Engineer: The target is an RNA 2',3'-cyclic phosphodiesterase from Hydrogenothermaceae: MRKKRLFVGSFINTNKLKEEYSKVKKELGNSIKGKWTPFENLHITYKFLGNTEIDRISSIKDAINKYLDKEVECNFEVKGIGAFPSVYTPKVVFLRVNDKSGVLEDIYYYIQSRLKNLGFEEDKKKFIPHITIKRPKEVDIKEFYKKVKLFENEIFVQINKIEINLIESILSPNGAKYRKI

The starting minibinder is: MDYKNLSTEELEKAFDELFEDGPPTYETVMEAYEIADLMKDPESKRYAYVVADEAYEEYIHRNR

The predicted pose of the binder on its target:
Amino acid sequence: MRKKRLFVGSFINTNKLKEEYSKVKKELGNSIKGKWTPFENLHITYKFLGNTEIDRISSIKDAINKYLDKEVECNFEVKGIGAFPSVYTPKVVFLRVNDKSGVLEDIYYYIQSRLKNLGFEEDKKKFIPHITIKRPKEVDIKEFYKKVKLFENEIFVQINKIEINLIESILSPNGAKYRKI
Amino acid sequence: MDYKNLSTEELEKAFDELFEDGPPTYETVMEAYEIADLMKDPESKRYAYVVADEAYEEYIHRNR
């Protein structure tokens, strides 16, 4: 049976964020080395589904239909720079998301609950919305930390509407392509 | 698992099987990087690193 690598997410690609992302890349510069996430790929992930049989797609869409492919009102800021597991060991560098209205959290728990009934295990930790921008291969920790502090209170964009989609991740030697399905 | 003695075809099969039985774990992510390190074909190696990077982020998302 054919499988696709799927996740549930929202693309975040406003013109304002494009301008701010260009500034962030310039300021972070060589403090973190590796490939930048292309602007068109910037997104928030609610749930990873992994390699999923194609014949399950219809039932997945039905389960999360409340939010799927619809404009949803929200209120969140893209603000500051963070890293997992920490800014001192940055394996994943991201733009922070401050979910002021709590709508992203509501969407997350709804999706997790509905997909649990289809056999997708719940995540073990609390939801931390974020927008990945680089998975660095080398880090100048001191310079990186300075840049994290520089952006600590920087609001890059305010978002009041989003769309939630089922997204295919198409991986190749050149990186990931994401497309709505 | 000792991947150093596997042929190219065996390494690719081992890599493909790492994530068949569920979500990534720290162990399977590290094995993915180990296999990627051993691959000789540059395109296969780049692909394996892309897959391992995506698996690592999924692992973090589920366990952070």
């Amino acid at each position: 049976m054919r499988k696709k690598r799927l996740f549930v997410g929202s693309f975040i690609n406003t013109n304002k964020l494009k301008e701010e992302y260009s500034k962030v890349k310039k300021e972070l510069g060589n403090s973190i080395k590796g490939k930048w996430t292309p602007f068109e790929n910037l997104h928030i992930t609610y749930k990873f589904l992994g390699n999923t049989e194609i014949d399950r797609i219809s039932s997945i869409k039905d389960a999360i239909n409340k939010y799927l492919d619809k404009e949803v009102e929200c209120n969140f800021e893209v603000k500051g720079i963070g890293a997992f597991p920490s800014v001192y060991t940055p394996k994943v560098v991201f733009l922070r998301v401050n979910d002021k209205s709590g709508v992203l959290e509501d969407i997350y728990y709804y999706i997790q609950s509905r997909l649990k009934n289809l056999g997708f295990e719940e995540d073990k930790k609390k939801f931390i919305p974020h927008i990945t921008i680089k998975r660095p291969k080398e880090v100048d920790i001191k310079e990186f930390y300075k840049k994290v502090k520089l952006f600590e209170n920087e609001i890059f964009v305010q978002i009041n509407k989003i769309e939630i989609n089922l997204i295919e991740s198409i991986l190749s030697p050149n990186g990931a392509k994401y497309r709505k399905i | 698992m000792d991947y150093k003695n596997l042929s190219t075809e065996e390494l690719e099969k081992a890599f493909d099987e790492l994530f068949e039985d569920g979500p990534p774990t720290y162990e399977t992510v590290m094995e993915a990087y180990e296999i990627a390190d051993l691959m000789k074909d540059p395109e296969s190696k780049r692909y394996a690193y892309v897959v391992a990077d995506e698996a690592y982020e999924e692992y973090i998302h589920r366990n952070r």

Every structure and binding outcome here is computed rather than measured.

Would E43A+E57K+R62P strengthen the binder's grip on the target?

Analyst: No, the predicted grip is far weaker, with no reliable pose. All three changes sit in the binder's third helix. Lys57 puts a positive charge where glutamate pairs with the target's Arg135, and Pro62 gives up a salt bridge to the target's Asp123. Ala43 offers less to pack against the target's Pro173. Any of these could contribute.

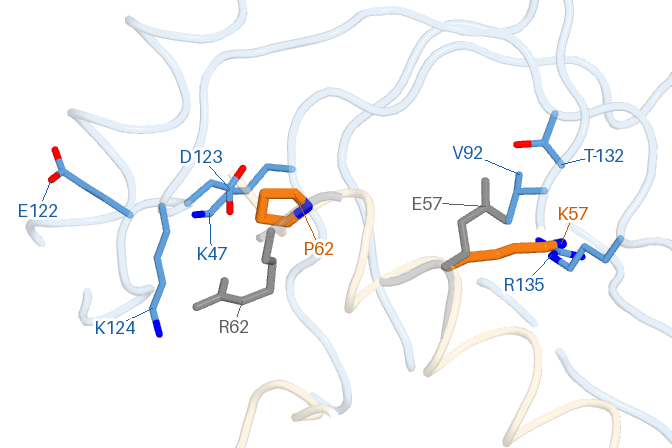
R62P and E57K overlaid on the parent's pose near the target's Asp123, Lys124, Thr132 and Arg135, with old side chains gray, new ones orange and target residues blue. Only one of the repeated predictions is pictured each time, with dashes for its possible hydrogen bonds; the text counts only contacts that most of the models share.

Engineer: Does the D53Y+E57A+E58Q candidate outperform the parent?

Analyst: No, it is predicted to underperform badly and finds no convincing placement. The parent's Asp53 and Glu57 form salt bridges with the target's Lys137 and Arg135 respectively, while Glu58 lies against its Phe48. Removing three acids plausibly spoils the match with this basic surface.

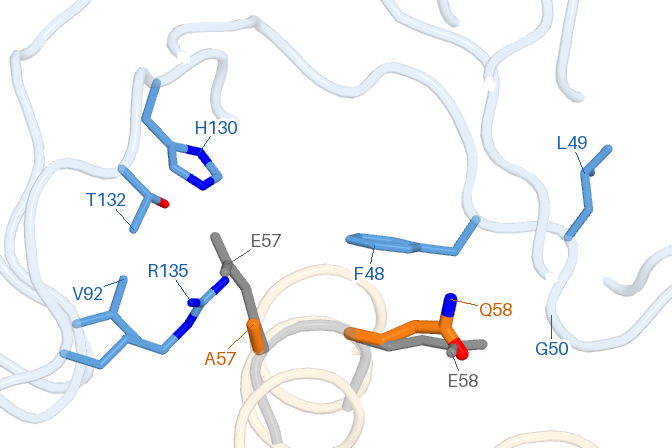
E57A and E58Q overlaid on the parent's pose near the target's Phe48, Thr132 and Arg135.

Engineer: Would Y47R be worth keeping?

Analyst: No, predicted binding declines steeply, and the pose becomes uncertain. The binder's Tyr47 rests on the target's Leu171, Ser172 and Pro173. A flexible, charged arginine is probably a poor substitute for a flat ring on that largely nonpolar patch.

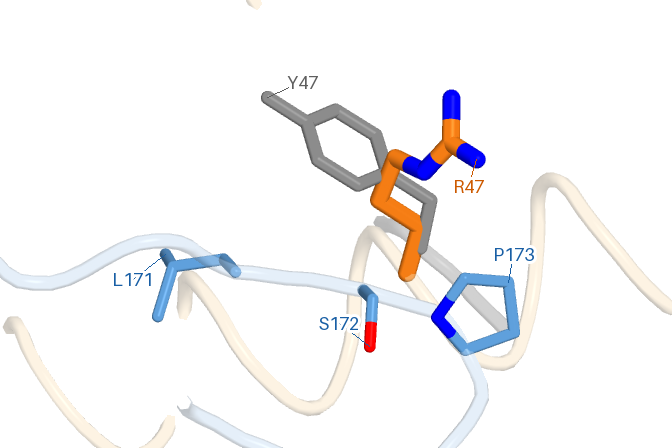
Y47R beside the target's Leu171, Ser172 and Pro173.

Engineer: What's the effect of R46E+Y56Q+R64S?

Analyst: Negative, and strongly so in the prediction, which settles on no pose. In the parent, Arg46 touches the target's Pro173, Tyr56 its Lys91, and the terminal Arg64 its Phe84 and Pro85. Smaller, polar replacements may thin the packing at all three sites.

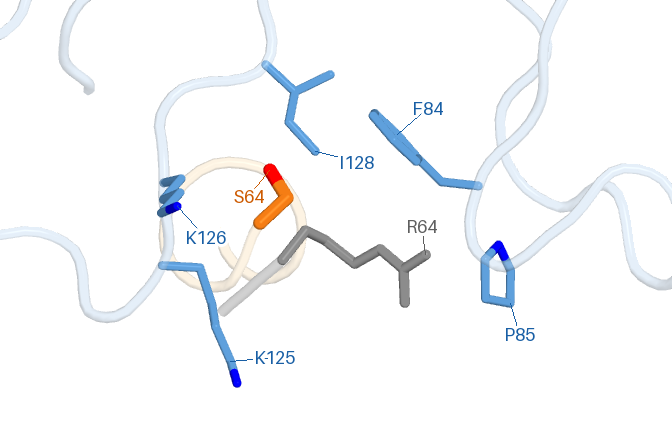
R64S overlaid on the parent's pose near the target's Phe84 and Pro85.

Engineer: Would D53P tighten the grip?

Analyst: No, the modelled grip is much weaker, without a dependable pose. The binder's Asp53 lies against the target's Arg135 and pairs with its Lys137. Proline removes that charge and, lacking a backbone amide hydrogen, probably disrupts the binding helix midway along.

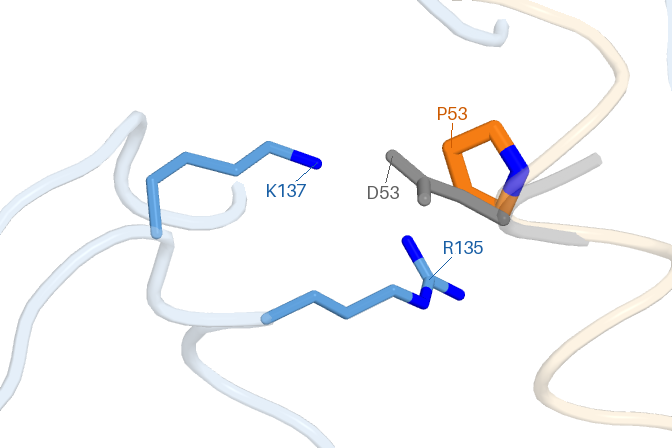
D53P overlaid on the parent's pose near the target's Arg135 and Lys137.

Engineer: Does E43Q+V50H+E57D outperform the parent?

Analyst: No, it falls far behind in the prediction and has no trustworthy pose. His50 puts a larger, polar ring where valine fits against the target's Leu171 and Gly175. Gln43 removes a charge beside the target's Pro173, and Asp57 shortens the acid reaching its Thr132 and Arg135. Their effects can't be separated here.

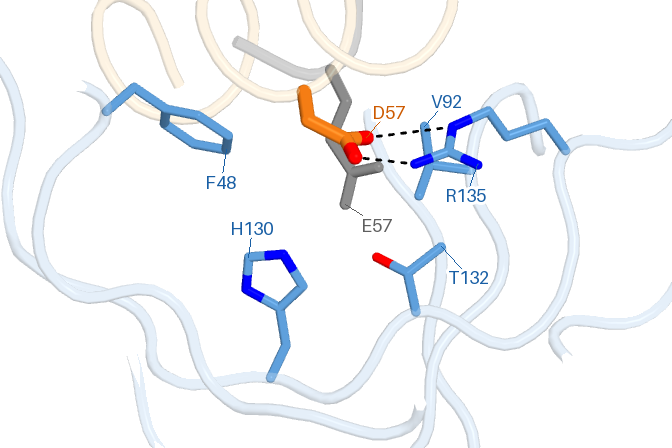
E57D near the target's Thr132 and Arg135.

Engineer: If E20K were adopted, would it be worth keeping?

Analyst: Yes, predicted binding improves, and this becomes the parent. Position 20 is in a binder loop and makes no lasting target contact as either residue. The binder's His61 gains packing on the target's Tyr46, but the contacts don't show why a distant charge reversal helps.

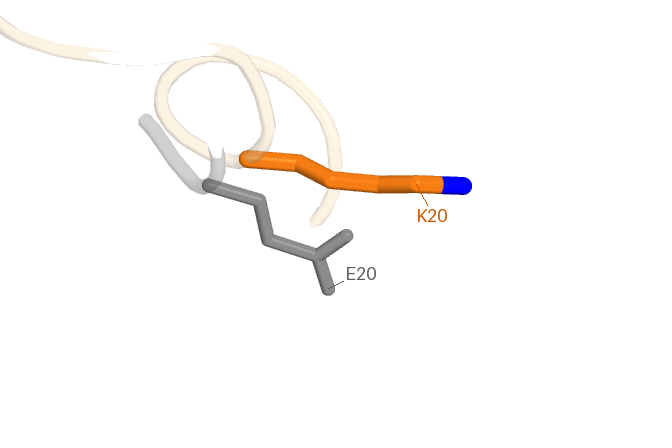
E20K, with no target residue close enough to draw.

Engineer: What's the effect of E54D?

Analyst: Neutral, as predicted, so the parent stays. The binder's Glu54 forms salt bridges with the target's Arg5 and Arg135 and a hydrogen bond with its Tyr178. The shorter aspartate loses the latter two but keeps the Arg5 bridge and packing on Leu171, which seems to suffice.

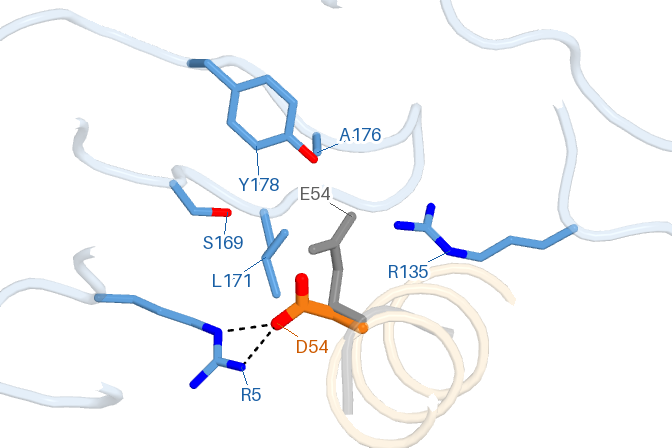
E54D among the target's Arg5, Arg135, Leu171 and Tyr178.

Engineer: Would N63Y strengthen the grip?

Analyst: No, predicted binding stays roughly where it was, and the change is left out. At the end of the binder's third helix, Asn63 only grazes the target's Lys124 and Lys125. Tyrosine does lie against Lys124, but covering a flexible lysine may be worth little.

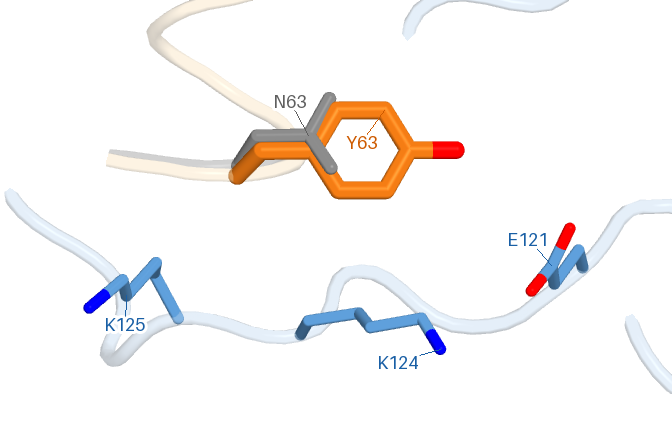
N63Y near the target's Lys124 and Lys125.

Engineer: Does A55G+H61R+N63A do better than the parent?

Analyst: No, it is predicted to do far worse, with no clear pose. The binder's His61 nestles against the target's Thr45, Tyr46 and Phe48, hydrogen bonding to the Tyr46 backbone and Asp123. Arginine may not fit there, and Gly55 may loosen the helix. The replaced Ala55 and Asn63 make only glancing contact.

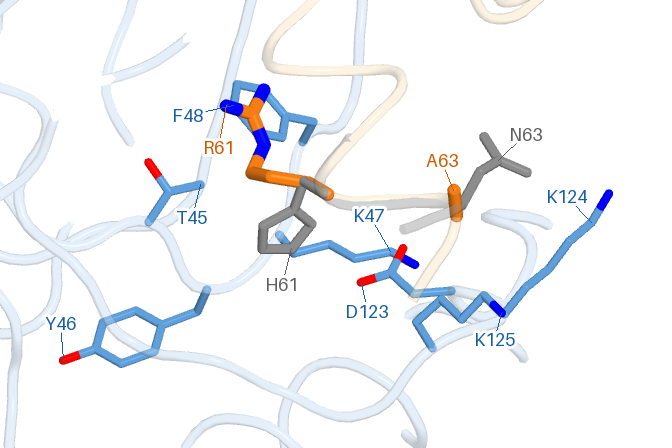
H61R and N63A overlaid on the parent's pose near the target's Tyr46, Phe48, Asp123 and Lys124.

Engineer: Would E43K+E54D+E57D be worth adopting?

Analyst: Yes, computed binding improves, and all three carry forward. The binder's Lys43 still packs on the target's Pro173. Asp54 trades its links to the target's Arg135 and Tyr178 for packing on Arg5, keeping that salt bridge. Asp57 keeps the Arg135 bridge but loses hydrogen bonds to the target's His130 and Thr132.

Those contacts don't explain the gain, and E54D alone is neutral. Since Asp57 is tolerated here, the earlier setback with it more likely involves His50 or Gln43.

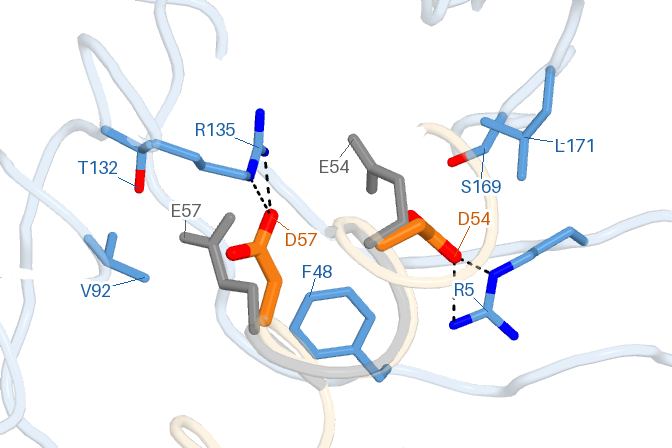
E54D and E57D near the target's Arg5, Thr132, Arg135 and Leu171.

Engineer: What's the effect of N63Y on this parent?

Analyst: Neutral again in the prediction, so it isn't kept. Tyrosine once more turns a light brush with the target's Lys124 and Lys125 into packing on Lys124. An added contact need not bring an advantage.

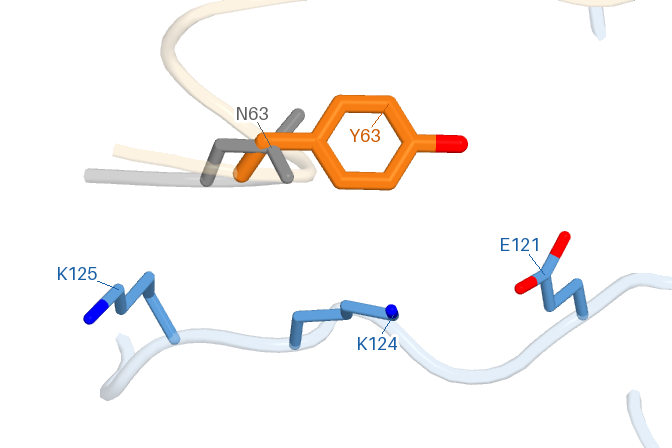
N63Y beside the target's Glu121, Lys124 and Lys125.

Engineer: Would R46T+V50N+R62K give a firmer hold?

Analyst: No, the predicted hold is far weaker. The binder's Thr46 still touches the target's Pro173, but Asn50 swaps packing on Leu171 and Gly175 for a hydrogen bond to the Ser172 backbone. Lys62 loses arginine's salt bridge to the target's Asp123 and hydrogen bond to its Phe48 backbone. Lost nonpolar packing and lost polar links could both matter.

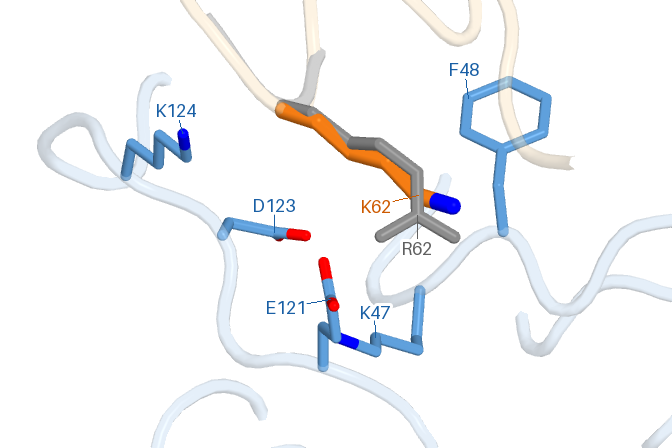
R62K near the target's Phe48, Asp123 and Lys124.

Engineer: Does R46I+Y56W+E58Q outperform the parent?

Analyst: No, it underperforms by a wide margin in the prediction, and its placement is unresolved. Gln58 cannot reproduce glutamate's salt bridge to the target's Arg5. Trp56 may crowd the target's Lys91 and Val92, where tyrosine sits, and Ile46 puts a branched side chain beside its Pro173. No single cause is isolated.

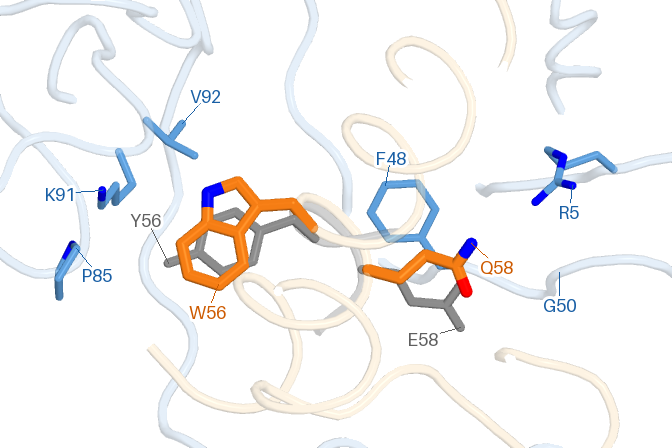
Y56W and E58Q near the target's Arg5, Phe48, Lys91 and Val92.

Engineer: Would E12K+N63Y+R64L be worth keeping?

Analyst: Yes, predicted binding improves, making this the parent. Position 12, in the binder's first helix, has no persistent target contact before or after. Tyr63 packs on the target's Lys124. Leu64 lies on its Pro85, a natural nonpolar pairing, whereas arginine lay on Phe84 and Ile128. The binder's Ile60 also gains contact with the target's Val92. N63Y alone is neutral, so the gain presumably needs at least one of the other changes.

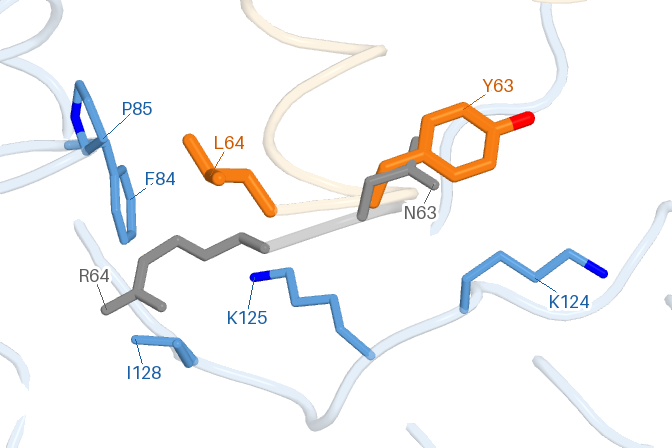
R64L and N63Y near the target's Phe84, Pro85, Lys124 and Ile128.

Engineer: What's the effect of K43R+R46K+E58R?

Analyst: Sharply negative, by prediction. Binder positions 43 and 46 both stay on the target's Pro173. Arg58 still touches the target's Phe48, but replaces the salt bridge to Arg5 with a like charge, making repulsion the likeliest cause. The binder's His61 also loses its contacts with the target's Tyr46, and new links, such as binder Arg62 to target Glu121, don't compensate.

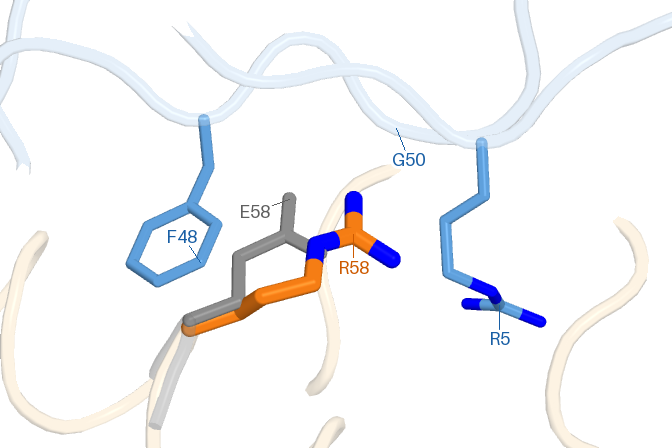
E58R beside the target's Arg5 and Phe48.

Engineer: Would D57K+Y63H+L64M strengthen the grip?

Analyst: No, the expected grip is much weaker, and no firm pose emerges. Lys57 again sets a positive charge where an acid pairs with the target's Arg135. That seems more damaging than His63 and Met64, which alter packing on the target's Lys124 and Pro85, though it isn't tested alone.

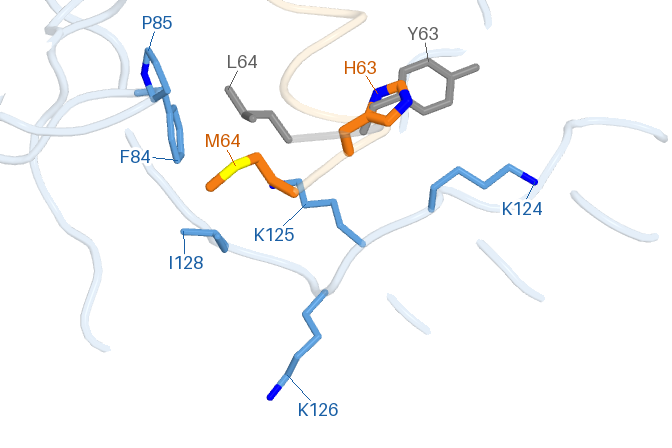
L64M and Y63H overlaid on the parent's pose near the target's Pro85 and Lys124.

Engineer: Does D53F+D54Y+Y63V outperform the parent?

Analyst: No, it is predicted to be far worse, with no credible pose. Bulky rings replace the binder's acids beside the target's Arg135 and Arg5, removing the Asp54 salt bridge and possibly crowding the interface. Val63 also offers less surface to the target's Lys124.

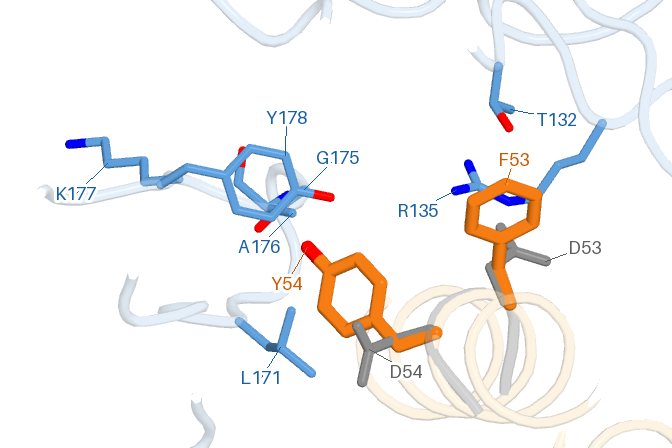
D54Y and D53F overlaid on the parent's pose near the target's Arg135, Leu171 and Tyr178.

Engineer: Which design comes out best overall?

Analyst: The one carrying E12K+E20K+E43K+E54D+E57D+N63Y+R64L. Its predicted binding is far better than the start's, and its interface is modelled with confidence: MDYKNLSTEELKKAFDELFKDGPPTYETVMEAYEIADLMKDPKSKRYAYVVADDAYDEYIHRYL

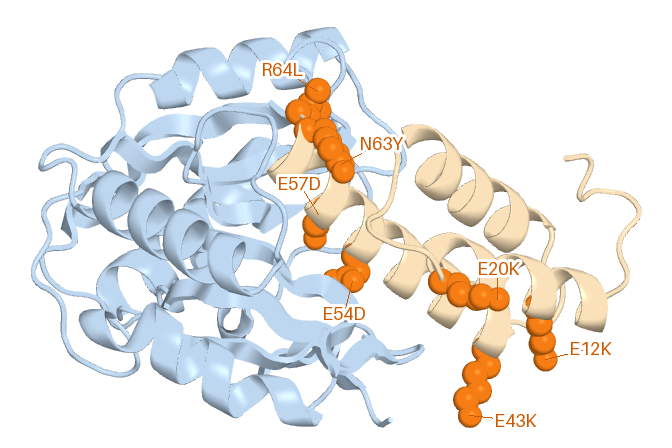
The final complex, with the target pale blue, the binder pale orange and side chains that differ from the start as orange spheres.

Engineer: What does this target want from a binder?

Analyst: The predictions favor one intact helix with acids in the middle and packing toward both ends. The binder's Asp54 and Glu58 pair with the target's Arg5, while Asp53 and Asp57 face its Arg135. The shorter aspartate is enough at 54 and 57.

At one end, they favor an aromatic Tyr47 and a small nonpolar Val50 on the target's stretch from Leu171 to Gly175, with Lys43 and Arg46 against its Pro173. At the other, the binder's Tyr56, Ile60 and Leu64 cover the target's Phe84, Pro85, Lys91 and Val92. The binder's His61 and Arg62 hydrogen bond to the target's backbone around Tyr46, Phe48 and Lys124, while position 63 accepts asparagine or tyrosine.

They disfavor proline within the helix and arginine at 47. With less certainty, since these changes come in groups, they also disfavor positive charge at 57 or 58, bulky rings at 53 and 54, polar residues at 50, and replacing His61 or Arg62.